The surface in question on Streptosporangiales peptide deformylase is a patchwork of loops, strands and short stretches of helix, where hydrophobic side chains lie among acidic and basic ones.

The target sequence: MREIRVIGDPVLRTPAEPVTEFDRELRRLIDEMFQAMYAVDGVGLAGPQIGVPRRLFVYDISGRKGHVVNPVLTVDDPEETIDQEGCLSVPDRDTRKPIYAAVARASGVTIEGLDRLQRPVRVKARGSLARCFQHETEHLDGKLYVDRLPRSEARKIMLKA

The starting design, a 63-residue minibinder: MSVSLDGISKRERRRLRHIAQALWDLLDEVRQMQKSGKDSEEIREIKKALEALIKVLPPFIHL

Predicted starting complex, target first:
């Protein structure tokens, strides 16, 4: 099983590359990503989080399960909600559980991309699913949720991680 | 104040996760009602109650 990469690993800060081959290896990778996500009680996981610098993520949240390859996110409802958000790649050094913080995200988004068979994917989302899509898409751009926090809050998290 | 998860089973954690996700969905519905101009004192009180319930529950969004 692939290991979850944590803050400080360069792969988490490197923009991921598009997927160009929709082959058996891609399908195996997606299965491995679901397995890695479930092993740590995750509800979303991006390729960089397991050391794969490719533009894809998997999710299983709010009764909705899927994957998106080469995602493009559009903000439909820019009104922000501030809710608790944790990242598998930002664990507490002692408990190894994700560190949670209050993070502002857009209320509604649409994600578009491809599935493992190169078929079009389009999902309109609100609430926790919208938060998930924004979080996972940022991982593909080398961004972490701490980038959205005030400096004092981000520093506190860095000390715990 | 949130509920401690120490000592609860895997099945109990799953139930709490589903409850938390349902509360978030309801909160989004109430927010949409406010945006559509159906904001009232009752709607504001319902929103406040949902927010209080969500605050008691542990976070379940591991991304």
């Amino acid at each position: 099983m692939r290991e979850i990469r944590v803050i400080g690993d360069p792969v988490l800060r490197t923009p991921a590359e598009p997927v160009t081959e929709f082959d058996r290896e891609l399908r195996r990778l997606i299965d491995e990503m679901f397995q890695a996500m479930y092993a740590v009680d995750g509800v979303g996981l991006a390729g960089p989080q397991i050391g794969v610098p490719r533009r894809l993520f998997v999710y299983d949240i709010s009764g909705r399960k899927g994957h998106v390859v080469n995602p493009v996110l559009t903000v439909d409802d820019p009104e922000e909600t501030i809710d608790q958000e944790g990242c598998l790649s930002v664990p507490d050094r002692d408990t190894r559980k994700p560190i949670y913080a209050a993070v502002a995200r857009a209320s509604g988004v649409t994600i578009e991309g491809l599935d493992r068979l190169q078929r079009p994917v389009r999902v309109k989302a609100r609430g926790s699913l919208a938060r998930c899509f924004q979080h996972e898409t940022e991982h593909l751009d080398g961004k972490l949720y701490v980038d959205r926090l005030p400096r004092s809050e981000a520093r506190k998290i860095m000390l715990k991680a | 104040m949130s509920v401690s998860l120490d000592g609860i089973s895997k099945r109990e954690r799953r139930r709490l996760r589903h409850i938390a996700q349902a509360l978030w969905d309801l909160l989004d519905e109430v927010r949409q009602m406010q945006k559509s101009g159906k904001d009232s004192e009752e709607i504001r009180e319902i929103k406040k109650a949902l927010e209080a319930l969500i605050k008691v529950l542990p976070p379940f969004i591991h991304l």

All structures and effects on binding here were computed, and none was measured at the bench. Each mutant was made from the best design so far, called the parent, and compared with it.

## Mutant 1: R31S

The R31S edit seemed to hurt predicted binding. It replaced a long, positive side chain in the binder's first helix with a small polar one. Neither the starting design nor the mutant could be placed reliably on the target, so no contact explained the loss.

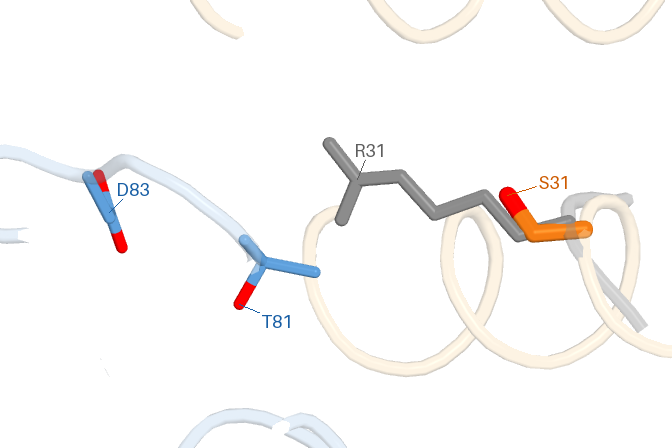
R31S near target Thr81 and Asp83, with the old side chain gray, the new one orange and target residues blue. Here and below, any dashes link polar atoms that lie close in one sampled model; the text follows the consensus of the predictions, so the two can differ.

## Mutant 2: H62V

Against the target, H62V was predicted to perform better than the parent. The binder now had a defined placement, with Val62, in its C-terminal loop, making a backbone hydrogen bond to target Val43 and resting against Leu88, Pro98 and Tyr100. A compact hydrophobic residue probably suited that patch better than a polar ring. H62V was carried forward.

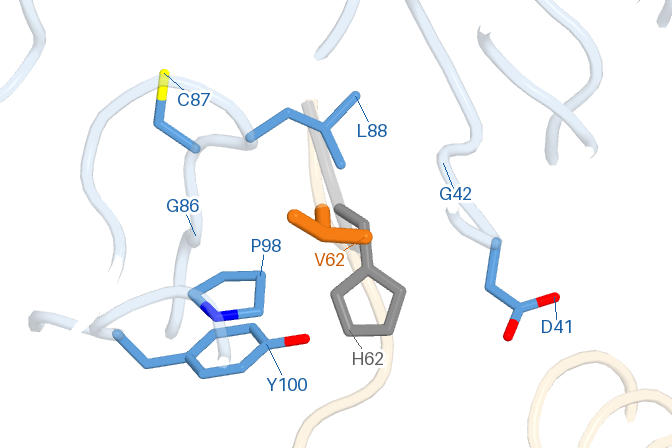
H62V with target residues including Leu88, Pro98 and Tyr100.

## Mutant 3: D28H

D28H amounted to a downgrade in modelled binding. In the parent's first helix, Asp28 formed a salt bridge with target Arg126 and lay against Gly127. With histidine the placement became uncertain, plausibly because a mostly neutral ring could not replace that negative charge.

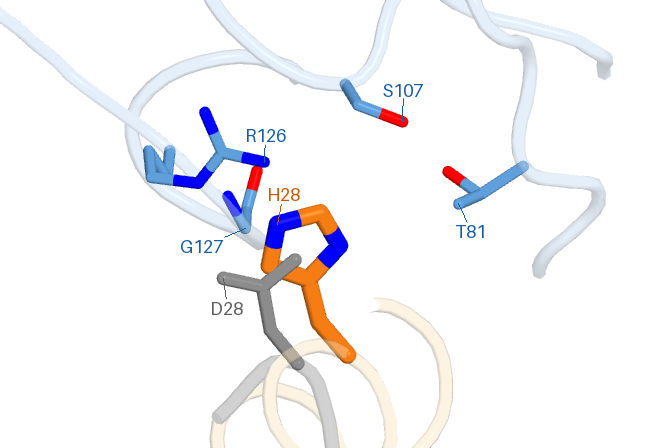
D28H with target Thr81, Ser107, Arg126 and Gly127.

## Mutant 4: R17N+L63E

R17N+L63E made the design bind far worse in the prediction. Binder Arg17, on the first helix, had paired with target Asp41. The binder's terminal Leu63 had nestled against target Val43, Cys132 and His135, its backbone bonded to Gln49, Gly86, Leu88 and His135. The mutant had no dependable placement. Losing the salt bridge, charging a hydrophobic contact, or both could have been responsible.

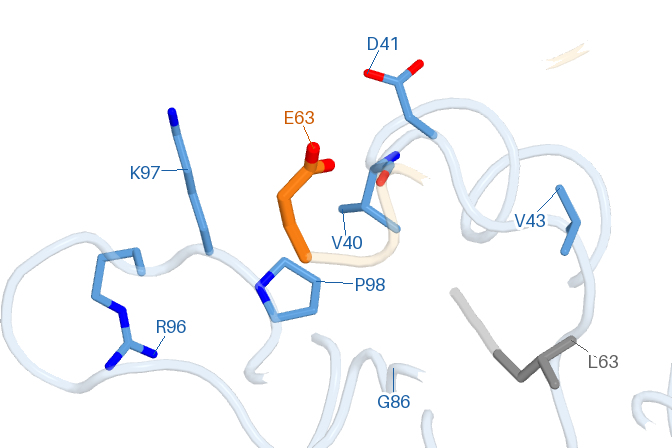
L63E, with the mutant laid onto the parent's pose, near target Asp41, Val43, Gly86 and Pro98.

## Mutant 5: R17K+D28H

Predicted affinity decreased following R17K+D28H. Both edits altered binder residues that formed salt bridges, to target Asp41 and Arg126 respectively, and the complex became poorly defined. Lysine kept the positive charge, and D28H had already hurt alone, so the histidine may have sufficed to cause the loss.

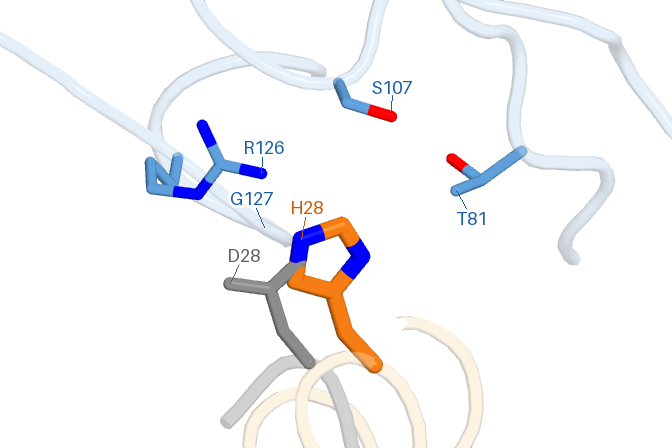
The D28H edit beside target Arg126 and Gly127.

## Mutant 6: R31T+P59I

The R31T+P59I pair appeared to harm computed binding. Binder Arg31 had touched target Thr81 and paired with Asp83, while Pro59, in the binder's second helix, met target Tyr100 through packing and a backbone hydrogen bond. The mutant could not be positioned with confidence, and the two effects could not be separated.

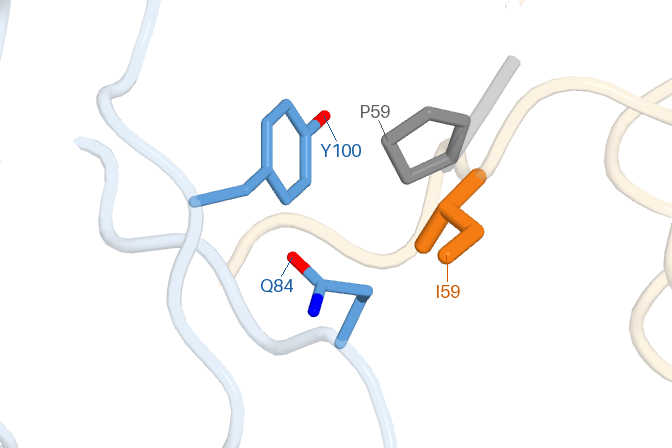
P59I with target Gln84 and Tyr100.

## Mutant 7: P58I

The P58I mutant performed far better than the parent in the prediction. Pro58, in the binder's second helix, had made no consistent contact. Ile58 lay against target Gln84 and Tyr100, and its backbone hydrogen-bonded to Tyr100. Isoleucine offers more hydrophobic surface and a freer backbone, and either may have helped.

Elsewhere, binder Trp24 gained target Ser128 and Arg131. Binder Ile61 took over from Leu63 against target Val43 but lost its backbone bond to Gly86, and binder Pro59 stopped packing against target Tyr100. P58I joined H62V in the parent.

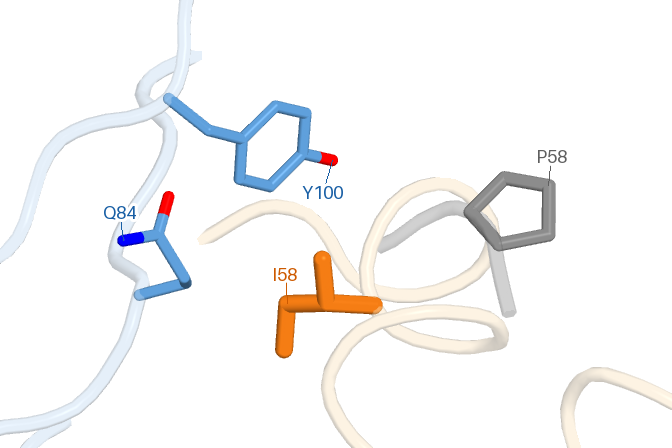
P58I near target Gln84 and Tyr100, with the old binder laid onto the new pose.

## Mutant 8: R13K

R13K read as a neutral edit for predicted binding. Arg13, in the binder's first helix, had formed a salt bridge with target Asp41, whereas lysine found no lasting partner. Binder Gln21 gained packing against target Ser62. That particular bridge seemed dispensable, but the parent was retained.

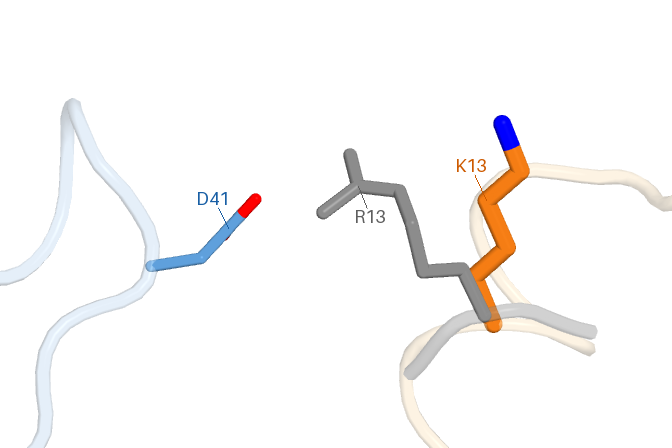
R13K beside target Asp41.

## Mutant 9: V62P+L63Y

V62P+L63Y left the binder with far worse modelled binding. Its Val62 had contacted target Cys87, Leu88 and Pro98, and its Leu63 target Glu85, Arg131, Cys132 and His135, with backbone bonds to Val43 and Gly86 respectively. No reliable placement remained. Proline lacks an amide hydrogen and could have disrupted the backbone pairing, though this mutant alone could not assign blame.

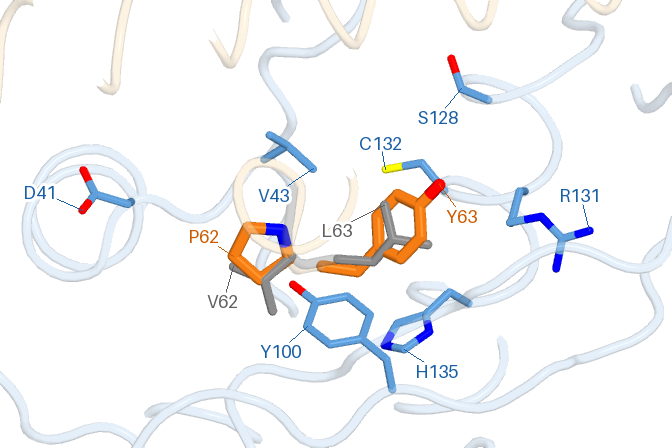
V62P+L63Y with target residues including Val43, Tyr100, Cys132 and His135.

## Mutant 10: V62M

Computed affinity fell sharply following V62M. Binder Met62 kept the backbone bond to target Val43 and still touched Leu88 and Pro98, but lost Cys87. So small a contact change hardly explained so large a drop. Perhaps a long, flexible chain fitted less well than a short, branched one.

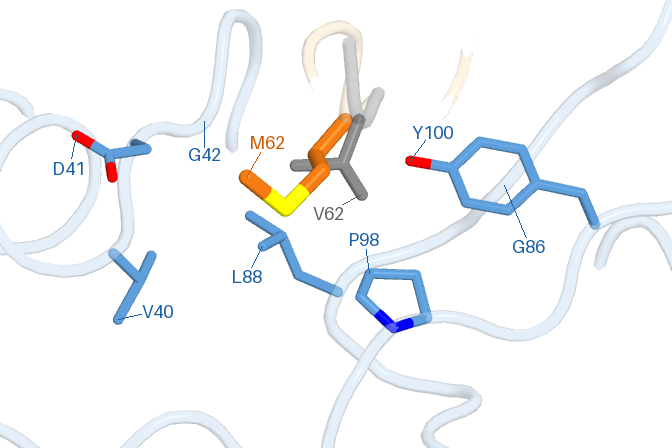
V62M with target residues including Gly86, Leu88, Pro98 and Tyr100.

## Mutant 11: R13E+E29D

The R13E+E29D change seemed to weaken predicted binding. Binder position 13 went from pairing with target Asp41 to holding a like charge beside it. Position 29, on the same helix, made no stable contact in either form. Binder Gln21 again gained packing against target Ser62. Repulsion from Asp41 was the likelier cause, although R13E was not tested alone.

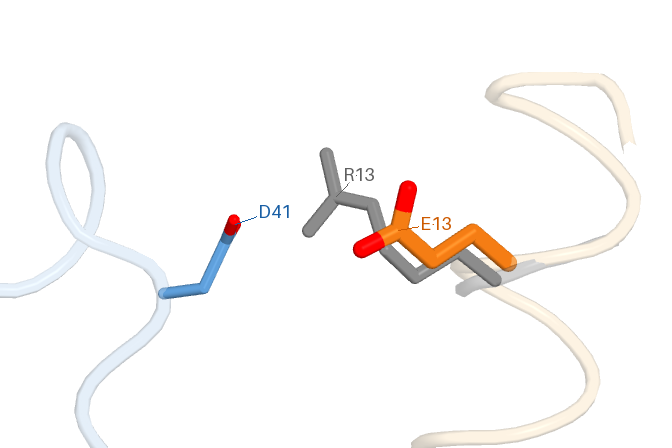
R13E beside target Asp41.

## Mutant 12: Q21T+K35R

Against the target, Q21T+K35R was modelled to outperform the parent. On the binder's first helix, Thr21 kept glutamine's contact with target Ile61 but lost its hydrogen bond to the Ser62 backbone. Binder Lys35 had salt-bridged target Asp77 and Glu79. Arginine kept the first bridge, only packed against Glu79, and approached the target's positive Arg126.

Target Val43 gained binder Arg17 and lost binder Ile61. These mixed changes did not readily explain the improvement, and both edits went forward together.

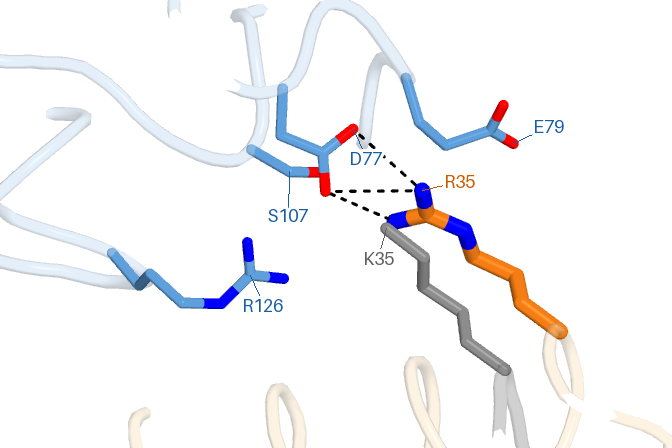
K35R with target Asp77, Glu79, Ser107 and Arg126.

## Mutant 13: A20G+W24M

A20G+W24M counted as an upgrade to predicted binding. Position 20 in the binder's first helix had no persistent contact before or after. Binder Trp24 had touched target Asp83, Ser128 and Arg131, whereas methionine touched only Ser128.

Nearby, binder Arg17 gained packing against target Asp41, and target Ser62 traded a hydrogen bond with binder Asp25 for one with Thr21, also meeting binder His18. Less bulk may have let the helix settle differently, but neither edit was isolated. Both were kept.

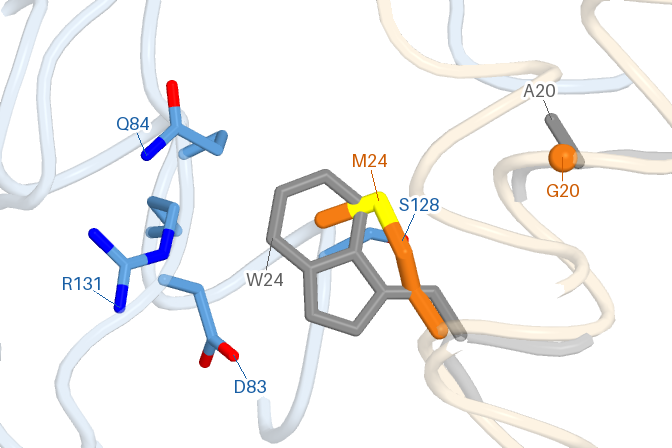
A20G+W24M with target Asp83, Gln84, Ser128 and Arg131.

## Mutant 14: R13K+L63T

With R13K+L63T, the design was expected to bind worse. Binder Lys13 only grazed target Asp41, where arginine had made a salt bridge. Binder Thr63 retained target Gly86, Cys132 and His135 and added hydrogen bonds to Gln49, Gly86 and His135, but lost leucine's packing against Glu85 and Arg131. Since R13K had been neutral earlier, the smaller, polar threonine was the likelier cause.

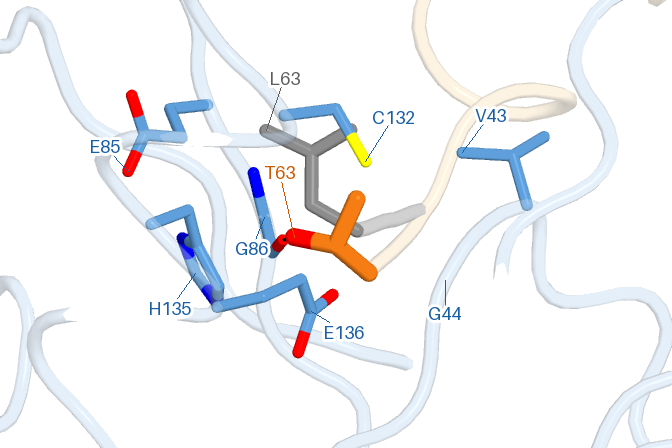
L63T with target residues including Glu85, Gly86, Cys132 and His135.

## Mutant 15: D28W+V62L

Relative to the parent, predicted affinity dropped steeply following D28W+V62L. Binder Asp28 had paired with target Arg126, and binder Val62 had sat against target Cys87, Leu88 and Pro98. The mutant's placement was unresolved. Each edit echoed an earlier loss, removing the charge at 28 or lengthening the side chain at 62, so either could have contributed.

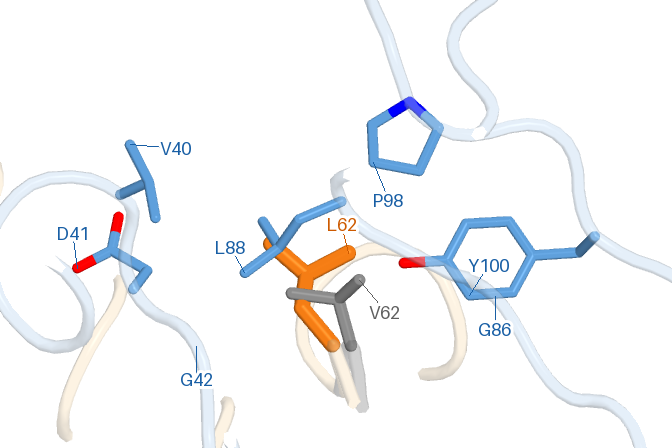
V62L with target residues including Leu88, Pro98 and Tyr100.

## Mutant 16: R31L

The R31L edit appeared to hurt modelled binding. Binder Arg31 had leaned on target Thr81 and paired with Asp83, while leucine lost the salt bridge and scarcely reached Thr81. Together with the serine and threonine mutants, this suggested a need for reach and positive charge.

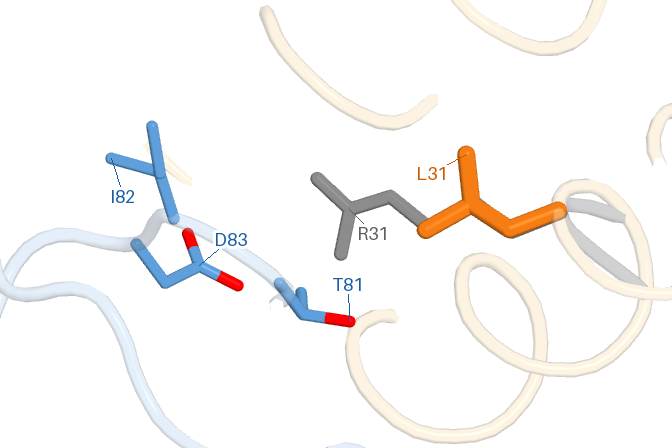
R31L with target Thr81, Ile82 and Asp83.

## Mutant 17: K10A+L63Y

The K10A+L63Y mutant was predicted to perform on par with the parent. In the binder's first helix, Ala10 gave up lysine's salt bridge to target Asp41 and hydrogen bond to the Tyr38 backbone. Binder Tyr63 kept leucine's contacts, adding target Val43 and a backbone bond to Leu88. The edits might have been individually neutral or have cancelled out. The parent stayed.

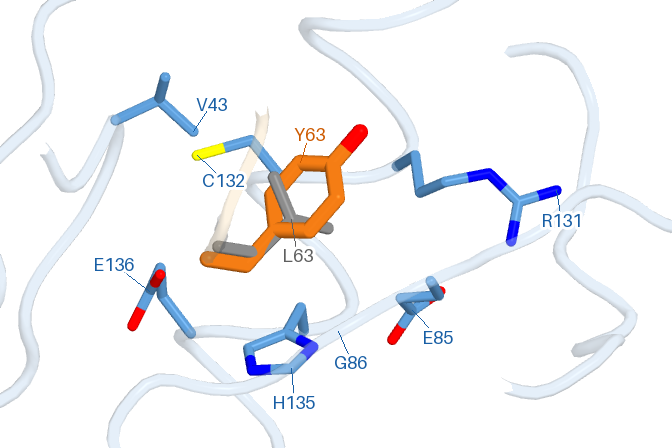
L63Y with target residues including Val43, Glu85, Arg131 and His135.

## Mutant 18: L63Y

L63Y alone came out as a neutral edit for computed binding. Like leucine, binder Tyr63 packed against target Glu85, Arg131, Cys132 and His135 and bonded to the Gly86 backbone. An extra contact with target Val43 brought no evident benefit, and the edit was not kept. By inference, K10A had cost little, and proline had been the main problem in V62P+L63Y, albeit on an earlier parent.

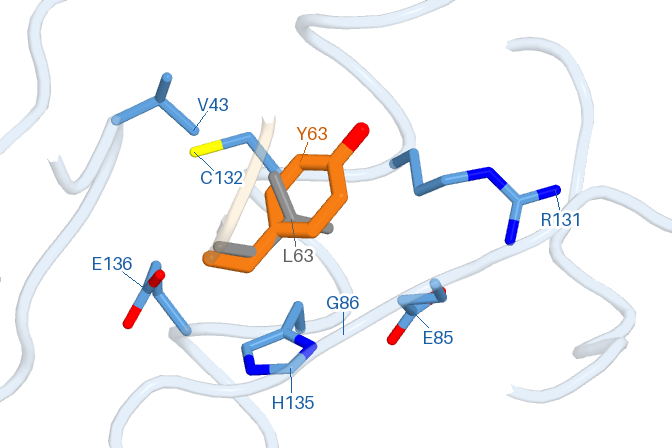
L63Y with target residues including Val43, Gly86, Cys132 and Glu136.

## What the target favored

The best design was mutant 13, carrying A20G+Q21T+W24M+K35R+P58I+H62V. It had a confidently modelled interface and was predicted to bind far better than the start.

Its sequence: MSVSLDGISKRERRRLRHIGTALMDLLDEVRQMQRSGKDSEEIREIKKALEALIKVLIPFIVL

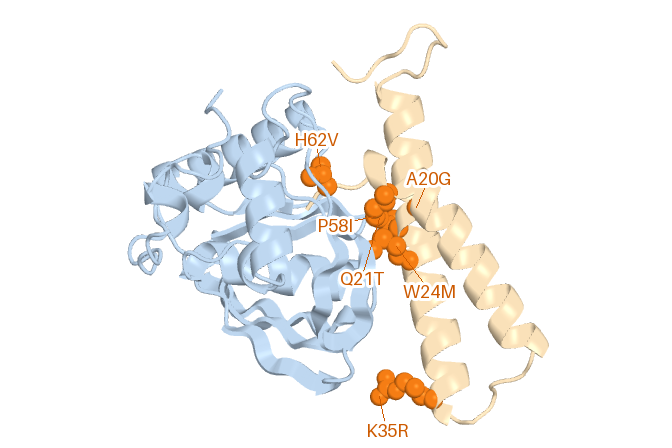
The final complex, with the target pale blue, the binder pale orange and side chains that differ from the start as orange spheres.

The predictions favored a hydrophobic C-terminal segment whose backbone could hydrogen-bond to target Val43, Gly86 and Tyr100. Isoleucine at binder position 58 covered target Gln84 and Tyr100, and compact valine at 62 fitted against target Cys87, Leu88 and Pro98. Binder position 63 accepted leucine or tyrosine against target Cys132 and His135.

Along the first helix, they favored complementary charges, above all binder Asp28 facing target Arg126 and binder Arg31 facing target Asp83. Basic residues faced target Asp41, though the individual bridges from binder positions 10 and 13 seemed expendable. Binder Thr21 with Arg35, and Gly20 with Met24, were supported only as pairs.

The predictions argued against methionine or histidine at binder position 62 and against removing the charges at 28 or 31. Less certainly, because they came with other edits, they also disfavored proline or leucine at 62, glutamate or threonine at 63, and an acidic residue at 13.